Biochemist: The target is dihydroneopterin aldolase from Pseudomonadota, with this sequence: MNSDPLLISGKYWKISLNRYETKARIGAYQHERLLPQRLRLNVSVYVEKGAAPVSELSEVFNYDRVIEAIEAVVQEGHIDLQETLLERTAERLLKYPEVAAVQIGSEKPDAYSKAESIGVEAFFSKDKERIKTE

The starting binder is a nanobody: QVQLQESGGGLVQPGGSLRLSCAASGFTDNVVLMSWVRQAPGEGREWVSSIIIKNNSTYYADSVKGRFTIARDNVKNTLYLLMDSLKSDDTAVYYCARLKSLDSPEYDSWGQGTQVTVSS

Modelled complex:
């Protein structure tokens, strides 16, 4: 069952970036500090709808901001934990006034020979009491 | 358990070339990364080069980039380091090492090392 309380509320646009692949120096150990590895991200950004219908490009959230936020964090340098990358990326996206919440996950497809990937997923919001999911 | 055996070291003049080999024997399932690491007399170990097995991505220390090439023969289970334009600073014992998970804190197997000496 595909249930998304934020979408069902009718109050938000959901902007999705699916299976975005980049390379990042990520991990706690010495070899991980030296070697960018593949990282795959899924990001959903929930943006409050305006009071009026959308009629102009300037009235919508610029989708490029999602990739820009990811790459800005990747370019800050080495990150010890996938969780930190997710937190910093979400923080950048949540700074936009119209962004209410971010669901974000990442995977390391090369970390284990016998696994497809290993990853982390989380949900971030500005204020849980301000999220209108009724 | 994996056993790693390096070979191909020796004495060479500056500007010369060598090919190092690292033969792996035993159980070789689960390898995700193989590396060359060197140690000069009186110094700590210095990472030289790595290859990620799943996608064959190769990586090099800045000190060797453009001069050294890491390669792997999957059929022979052998890792190579092709060293060109050798300098006296490349003098060291060269070790191969393997890692079974990128989330592991340290290499799980090391070879015994092979000596490379660059002198005129």
């Amino acid at each position: 069952m595909n249930s998304d309380p934020l979408l069902i509320s009718g109050k938000y646009w959901k902007i999705s970036l699916n299976r975005y692949e980049t390379k990042a120096r990520i991990g706690a150990y010495q070899h991980e500090r030296l070697l960018p590895q593949r990282l795959r991200l899924n990001v959903s950004v929930y943006v409050e709808k305006g009071a009026a219908p959308v009629s102009e490009l300037s009235e919508v959230f610029n989708y490029d901001r999602v990739i820009e936020a990811i790459e800005a964090v990747v370019q800050e340098g080495h990150i010890d934990l996938q969780e930190t990358l997710l937190e910093r990326t979400a923080e950048r996206l949540l700074k936009y006034p119209e962004v209410a919440a971010v669901q974000i996950g990442s995977e390391k497809p090369d970390a284990y020979s016998k696994a497809e990937s290993i990853g982390v997923e989380a949900f971030f919001s500005k204020d849980k009491e301000r999220i209108k999911t009724e | 358990q994996v056993q790693l055996q390096e070979s191909g070291g020796g004495l060479v003049q500056p500007g010369g070339s060598l090919r190092l080999s690292c033969a792996a024997s035993g159980f070789t399932d689960n390898v995700v990364l193989m590396s060359w690491v060197r140690q000069a007399p009186g110094e700590g170990r210095e990472w030289v080069s790595s290859i990620i097995i799943k996608n064959n991505s190769t990586y090099y220390a800045d000190s060797v980039k453009g001069r050294f090439t890491i390669a792997r023969d999957n059929v022979k289970n052998t890792l190579y380091l092709l060293m060109d334009s050798l300098k006296s600073d490349d003098t060291a014992v060269y070790y191969c090492a393997r890692l079974k998970s990128l989330d592991s804190p340290e290499y799980d197997s090391w070879g015994q090392g092979t000596q490379v000496t660059v002198s005129s």

How does it sit on the target?

Structural biologist: All the structures and binding outcomes here are computed predictions, with no experimental measurement behind them. Numbering runs sequentially along each chain, rather than by an antibody scheme.

In the binder's CDR1 loop, Val32 rests against target Tyr112 and Ser113. In CDR2, Lys54 hydrogen-bonds to the backbone of that same target loop. In CDR3, Leu102 lies against target Gln37, Asp110 and Ala111, while Asp103 forms a salt bridge with target Lys108. Binder Leu33, Trp47, Ser50 and Tyr59 gather around target Leu35. This design is our first reference, the one a variant has to beat.

Biochemist: What does L102V do in CDR3?

Structural biologist: It is predicted to be harmful, so the reference stays. Besides its packing, leucine makes a backbone-to-backbone hydrogen bond with target Ala111. The valine design cannot be placed reliably, so I can only infer that a shorter side chain, branched near the backbone, fits poorly.

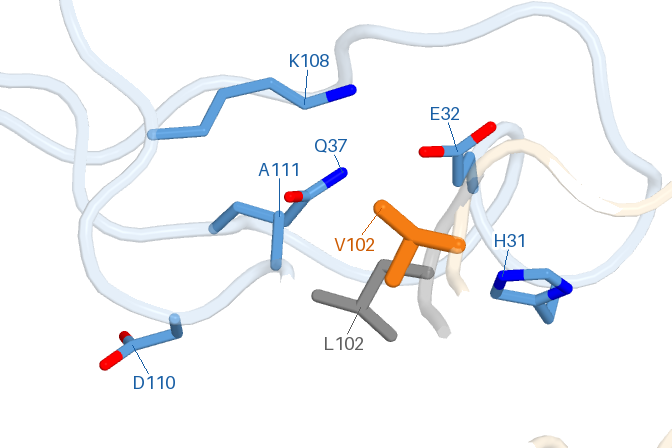
L102V near target Gln37, Asp110 and Ala111, with the old side chain gray, the new one orange and target residues blue. In every panel, a dashed line is a polar contact in that particular model; some don't hold up in repeat predictions, and the text doesn't count them.

Biochemist: And D103E, next door?

Structural biologist: Predicted affinity is higher, and this becomes the reference. Glutamate keeps the salt bridge to target Lys108 and remains near the like charge of target Glu32, but its extra methylene may be what lets it also lean on target Tyr112. Elsewhere, binder Asn30 and Ser57 gain hydrogen bonds to target Ser113 and Lys23, respectively.

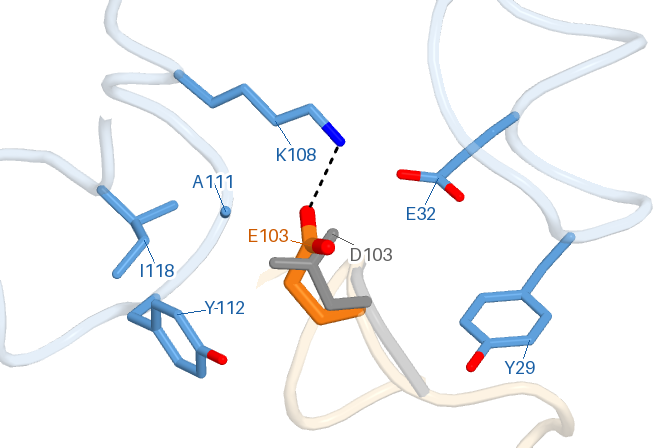
D103E with target Glu32, Lys108 and Tyr112.

Biochemist: What about S57D in CDR2 with K100D in CDR3?

Structural biologist: The pair is predicted to be helpful, and both mutations join the reference. At position 57, the hydrogen bond to target Lys23 becomes a salt bridge. Residue 100 only grazes target Ala111, before and after, and binder Asn30 loses its bond to target Ser113. The new charge pair is a plausible cause, but neither mutation is tested alone.

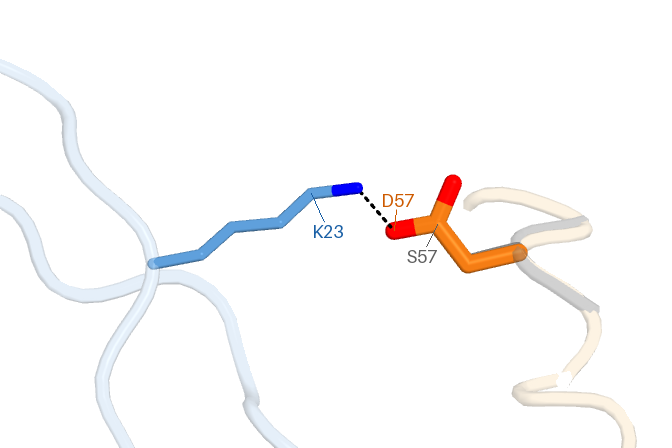
S57D beside target Lys23.

Biochemist: How do N30D and V31T fare in CDR1?

Structural biologist: Predicted affinity is about the same, so neither is kept. Asn30 only brushes the target, whereas Asp30 forms a salt bridge with target Lys114. Residue 31 stays at the fringe of target Ser113. Perhaps a bridge at the interface's edge gains little over contact with water.

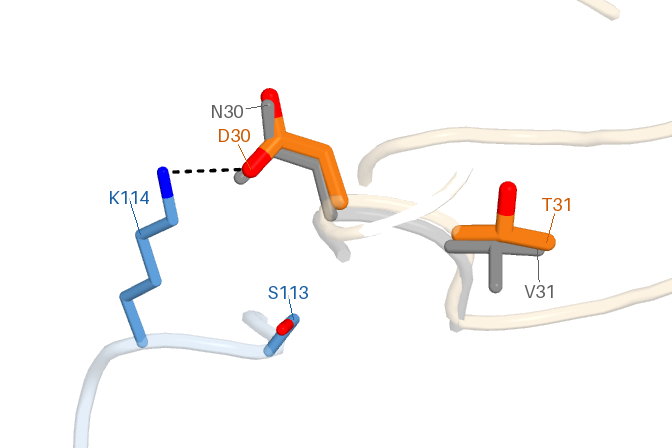
N30D and V31T with target Ser113 and Lys114.

Biochemist: What happens with L33Q in CDR1 and P105M in CDR3?

Structural biologist: Together they are predicted to be harmless, with no gain, and the reference stands. Leu33 rests on target His31 and Leu35, while glutamine scarcely reaches Leu35. Methionine exchanges proline's contact with target Tyr29 for one with Ala28, and its backbone hydrogen-bonds to target Arg33. Neighbouring contacts also shift, so gains and losses may cancel.

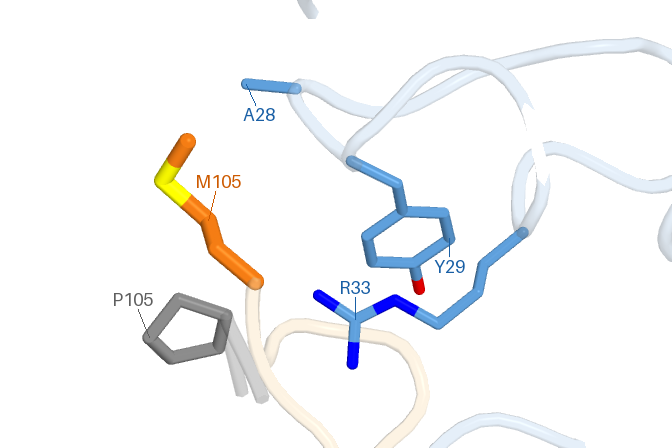
P105M with target Ala28, Tyr29 and Arg33.

Biochemist: And S50A in CDR2 combined with L102I?

Structural biologist: Predicted affinity is much lower, and both are dropped. Ala50 largely loses serine's contact with target Leu35. Ile102 touches target Glu32 and Ala111, but gives up Gln37 and Asp110, along with the backbone hydrogen bonds that the reference makes to target His31 and Ala111. Isoleucine branches early, like valine, which suggests a shape problem, though S50A may contribute.

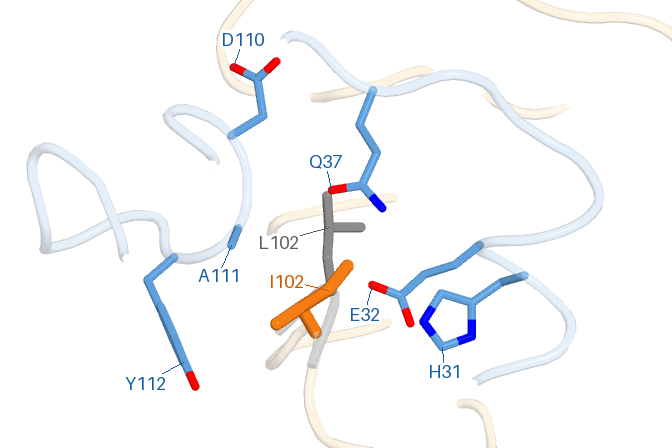
L102I among target His31, Glu32, Gln37, Asp110 and Ala111.

Biochemist: What does E103A do?

Structural biologist: It is predicted to be harmful, so glutamate stays. Alanine cannot form the salt bridge to target Lys108 and hardly reaches target Tyr112. Those losses apparently outweigh any relief from removing a negative charge near target Glu32.

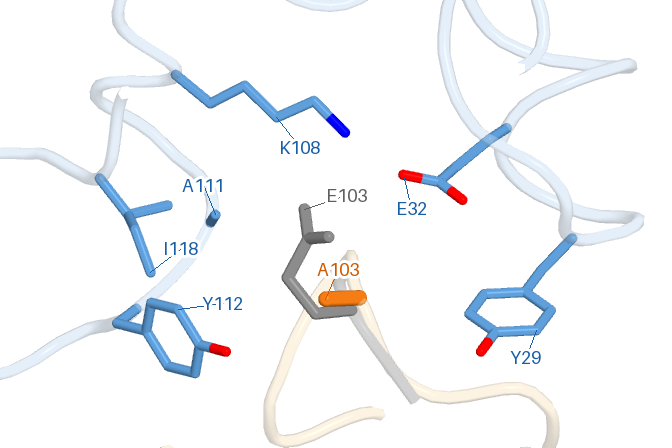
E103A with target Glu32, Lys108 and Tyr112.

Biochemist: How about V32D in CDR1?

Structural biologist: Predicted affinity falls sharply, and valine is retained. It lies against target Tyr112 and Ser113, whereas the aspartate design has no dependable placement to inspect. A likely reason is the cost of stripping water from a charged group where a nonpolar one sits.

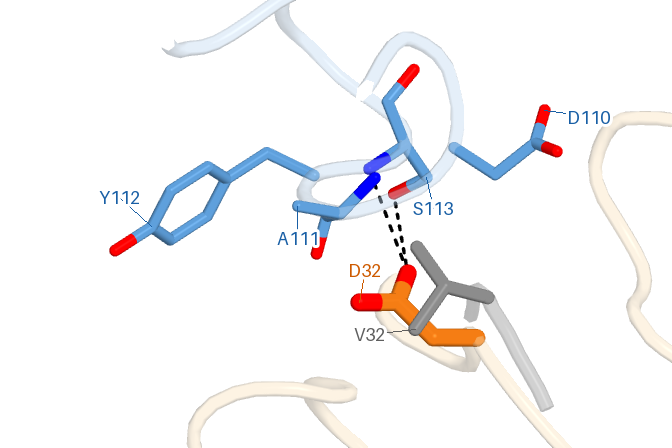
V32D near target Tyr112 and Ser113.

Biochemist: What comes of I52R in CDR2 with L102Y?

Structural biologist: This design is predicted to be very harmful to binding and is set aside. Arg52 leaves isoleucine's contact with target Asp110 to touch Gln37 and hydrogen-bond to the backbone of target Pro36. Tyr102 keeps the backbone bonds but lies on target His31 and Ala111, losing Gln37 and Asp110. Binder Leu33 and Ser50 lose contacts too. The added bulk may unsettle the fit, but I cannot divide the blame.

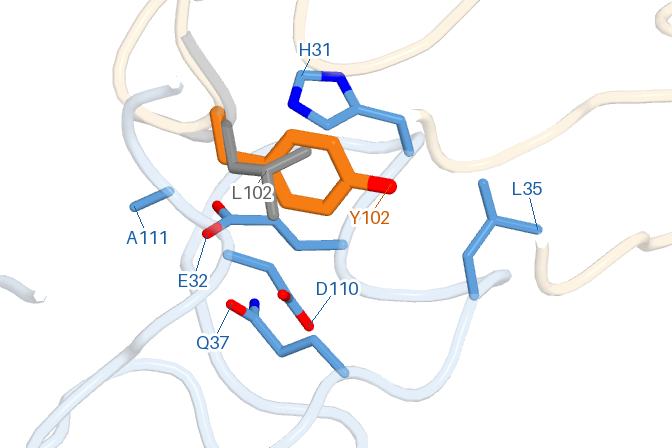
L102Y with target His31, Gln37, Asp110 and Ala111.

Biochemist: And S50R alone?

Structural biologist: Predicted affinity is lower, so serine remains. Arginine still touches target Leu35 and adds packing and a hydrogen bond at target His31. However, binder Leu33 loses both of those partners, and binder Lys54 shifts its packing from target Asp110 to Ser113. The long side chain seems to win contacts at its neighbours' expense.

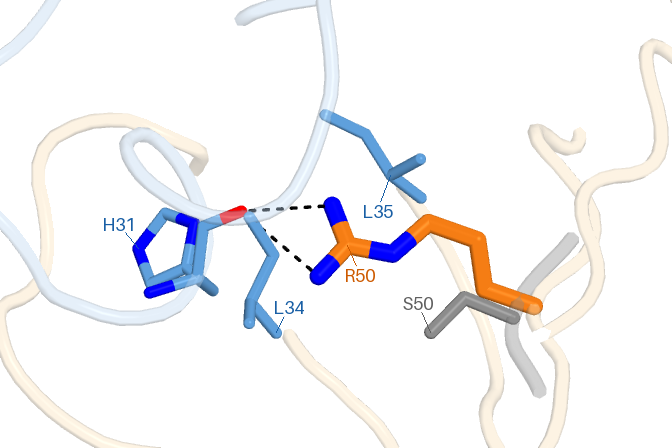
S50R with target His31, Leu34 and Leu35.

Biochemist: What does E103K do?

Structural biologist: It is predicted to be strongly harmful and is not kept. Lysine still rests on target Tyr112, but the salt bridge with target Lys108 gives way to a meeting of positive charges. Taken with aspartate and alanine, this suggests that pairing with Lys108 matters more here than the nearby target Glu32.

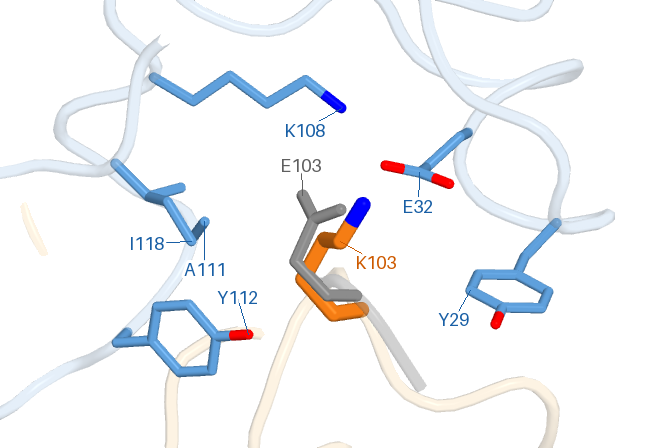
E103K with target Glu32, Lys108 and Tyr112.

Biochemist: How do N55S and N56G fare in CDR2?

Structural biologist: Predicted affinity is higher, making this the reference. Asn55 hydrogen-bonds to target Asp110, while Ser55 does so through its backbone and also rests against target Arg38. Binder Ile52 gains contact with target Gln37. Residue 56 has no lasting target contact in either design, although glycine's flexibility could help the loop settle. Either mutation, or both, could be responsible.

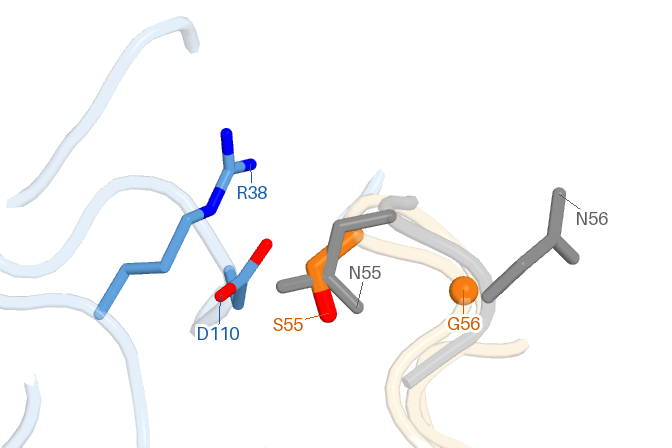
N55S and N56G with target Arg38 and Asp110.

Biochemist: What about L102R?

Structural biologist: Predicted affinity is far lower, and leucine stays. Arginine retains leucine's packing partners and hydrogen-bonds to the backbone of target Leu35, but its own backbone bond to target His31 is replaced by packing. Binder Leu33, Trp47 and Ile52 lose contact with target His31, Leu34 and Gln37, respectively. Accommodating a long, charged side chain probably disturbs the surrounding interface.

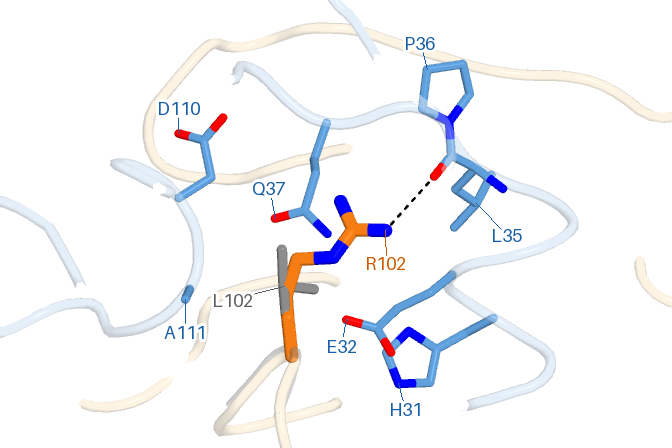
L102R among target His31, Leu35, Gln37, Asp110 and Ala111.

Biochemist: And S50D together with L102Y?

Structural biologist: The combination is predicted to be very harmful, leaving the reference unchanged. Asp50 still touches target Leu35, and this time Tyr102 keeps leucine's packing partners, though not the backbone bond to target His31. Binder Leu33, Ile52 and Ser55 also lose contacts. A charge beside Leu35 or the ring's bulk could be costly, but the contacts do not fully explain so large a drop.

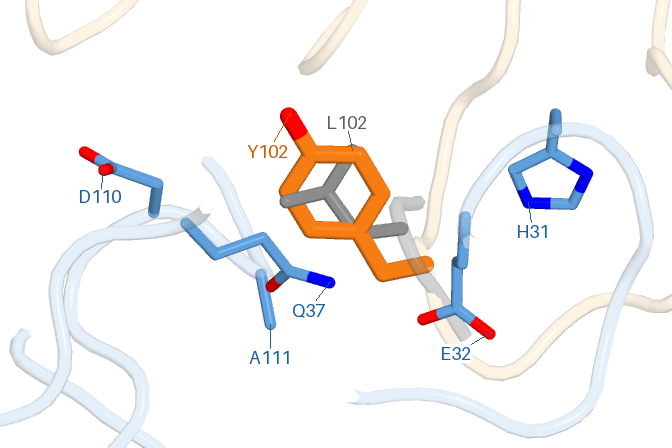
L102Y with target His31, Gln37, Asp110 and Ala111.

Biochemist: What does S55A do?

Structural biologist: It is predicted to be harmless but no improvement, so serine is kept. Alanine preserves both the contact with target Arg38 and the backbone hydrogen bond to target Asp110. The serine hydroxyl therefore looks dispensable.

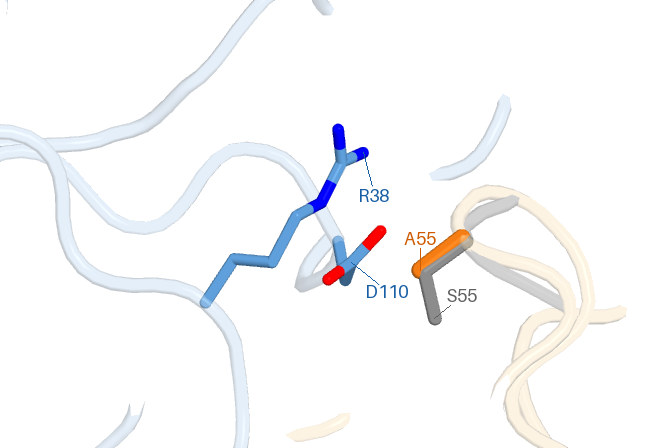
S55A with target Arg38 and Asp110.

Biochemist: How about K54V in CDR2 with P105F in CDR3?

Structural biologist: Predicted affinity drops steeply, and neither is carried forward. In the reference, Lys54 hydrogen-bonds to the backbone of target Pro109, Tyr112 and Ala115, and Pro105 sits against target Tyr29. The variant's position is too uncertain to describe contacts. Valine's side chain cannot donate such bonds, which may explain the loss, but phenylalanine could also contribute.

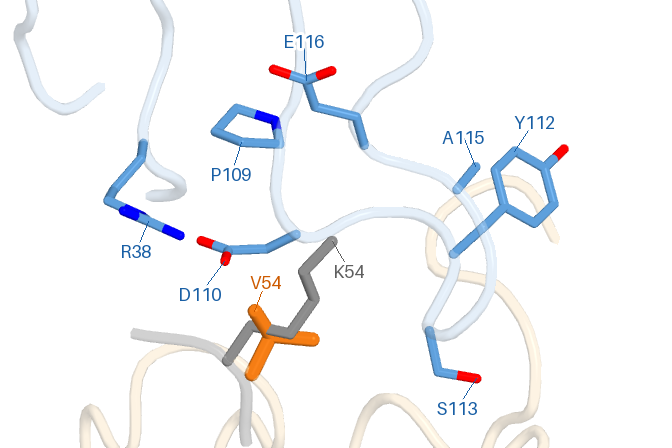
K54V with target Pro109, Asp110, Tyr112 and Ala115.

Biochemist: And I52H with K54Y?

Structural biologist: They are predicted to be strongly harmful together, so the reference holds. His52 only skims target Gln37 and Asp110, where isoleucine packs. Tyr54 touches target Ser113 but loses lysine's hydrogen bonds to the loop, and binder Ser55 loses its bond to target Asp110. Lysine's ammonium group probably suits those backbone carbonyls better than a ring does, though position 54 is never changed alone.

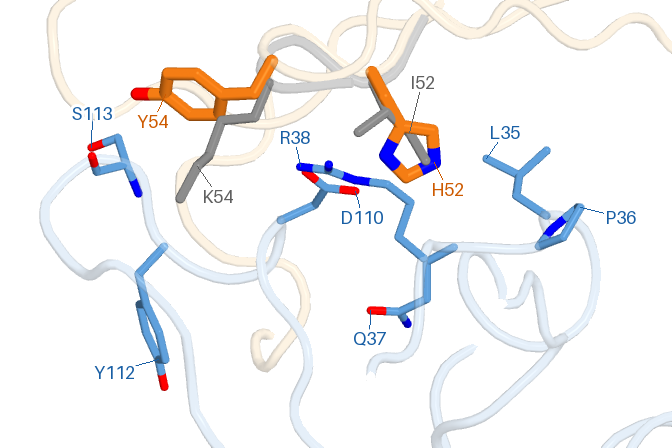
K54Y and I52H with target Gln37, Asp110, Tyr112 and Ser113.

Biochemist: Which design ranks highest overall?

Structural biologist: The one carrying N55S, N56G, S57D, K100D and D103E. Its predicted affinity is much higher than the starting design's, with moderate confidence in the modelled interface. Its sequence is: QVQLQESGGGLVQPGGSLRLSCAASGFTDNVVLMSWVRQAPGEGREWVSSIIIKSGDTYYADSVKGRFTIARDNVKNTLYLLMDSLKSDDTAVYYCARLDSLESPEYDSWGQGTQVTVSS

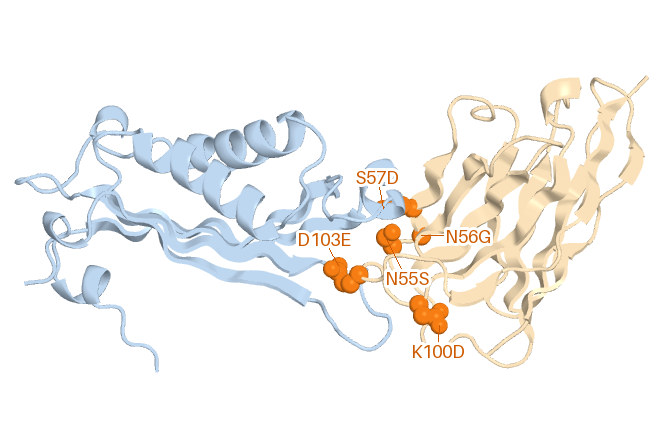
The whole final complex, with the target pale blue, the binder pale orange and the side chains that differ from the start as orange spheres.

Biochemist: So what does this target want from a binder?

Structural biologist: The predictions favor a close fit to the target's stretch from Lys108 to Ala115, supported by packing around target His31 and Leu35. On the binder, that means leucine at 102, where every design with a replacement ranks lower, and nonpolar valine rather than aspartate at 32. Ile52 for packing and Lys54 for hydrogen bonding also look worth keeping, although that evidence comes from paired mutations.

They also favor acidic side chains facing target lysines: glutamate at 103, which reaches both Lys108 and Tyr112, and probably aspartate at 57, opposite Lys23, which arrives together with Asp100. Serine or alanine suits binder position 55 alongside Gly56, while positions 30, 31, 33 and 105 tolerate some change.

They argue against a positive charge at binder position 103, arginine at 50, and bulkier or early-branching side chains at 102. A new contact is best judged together with what its neighbours lose to make room for it.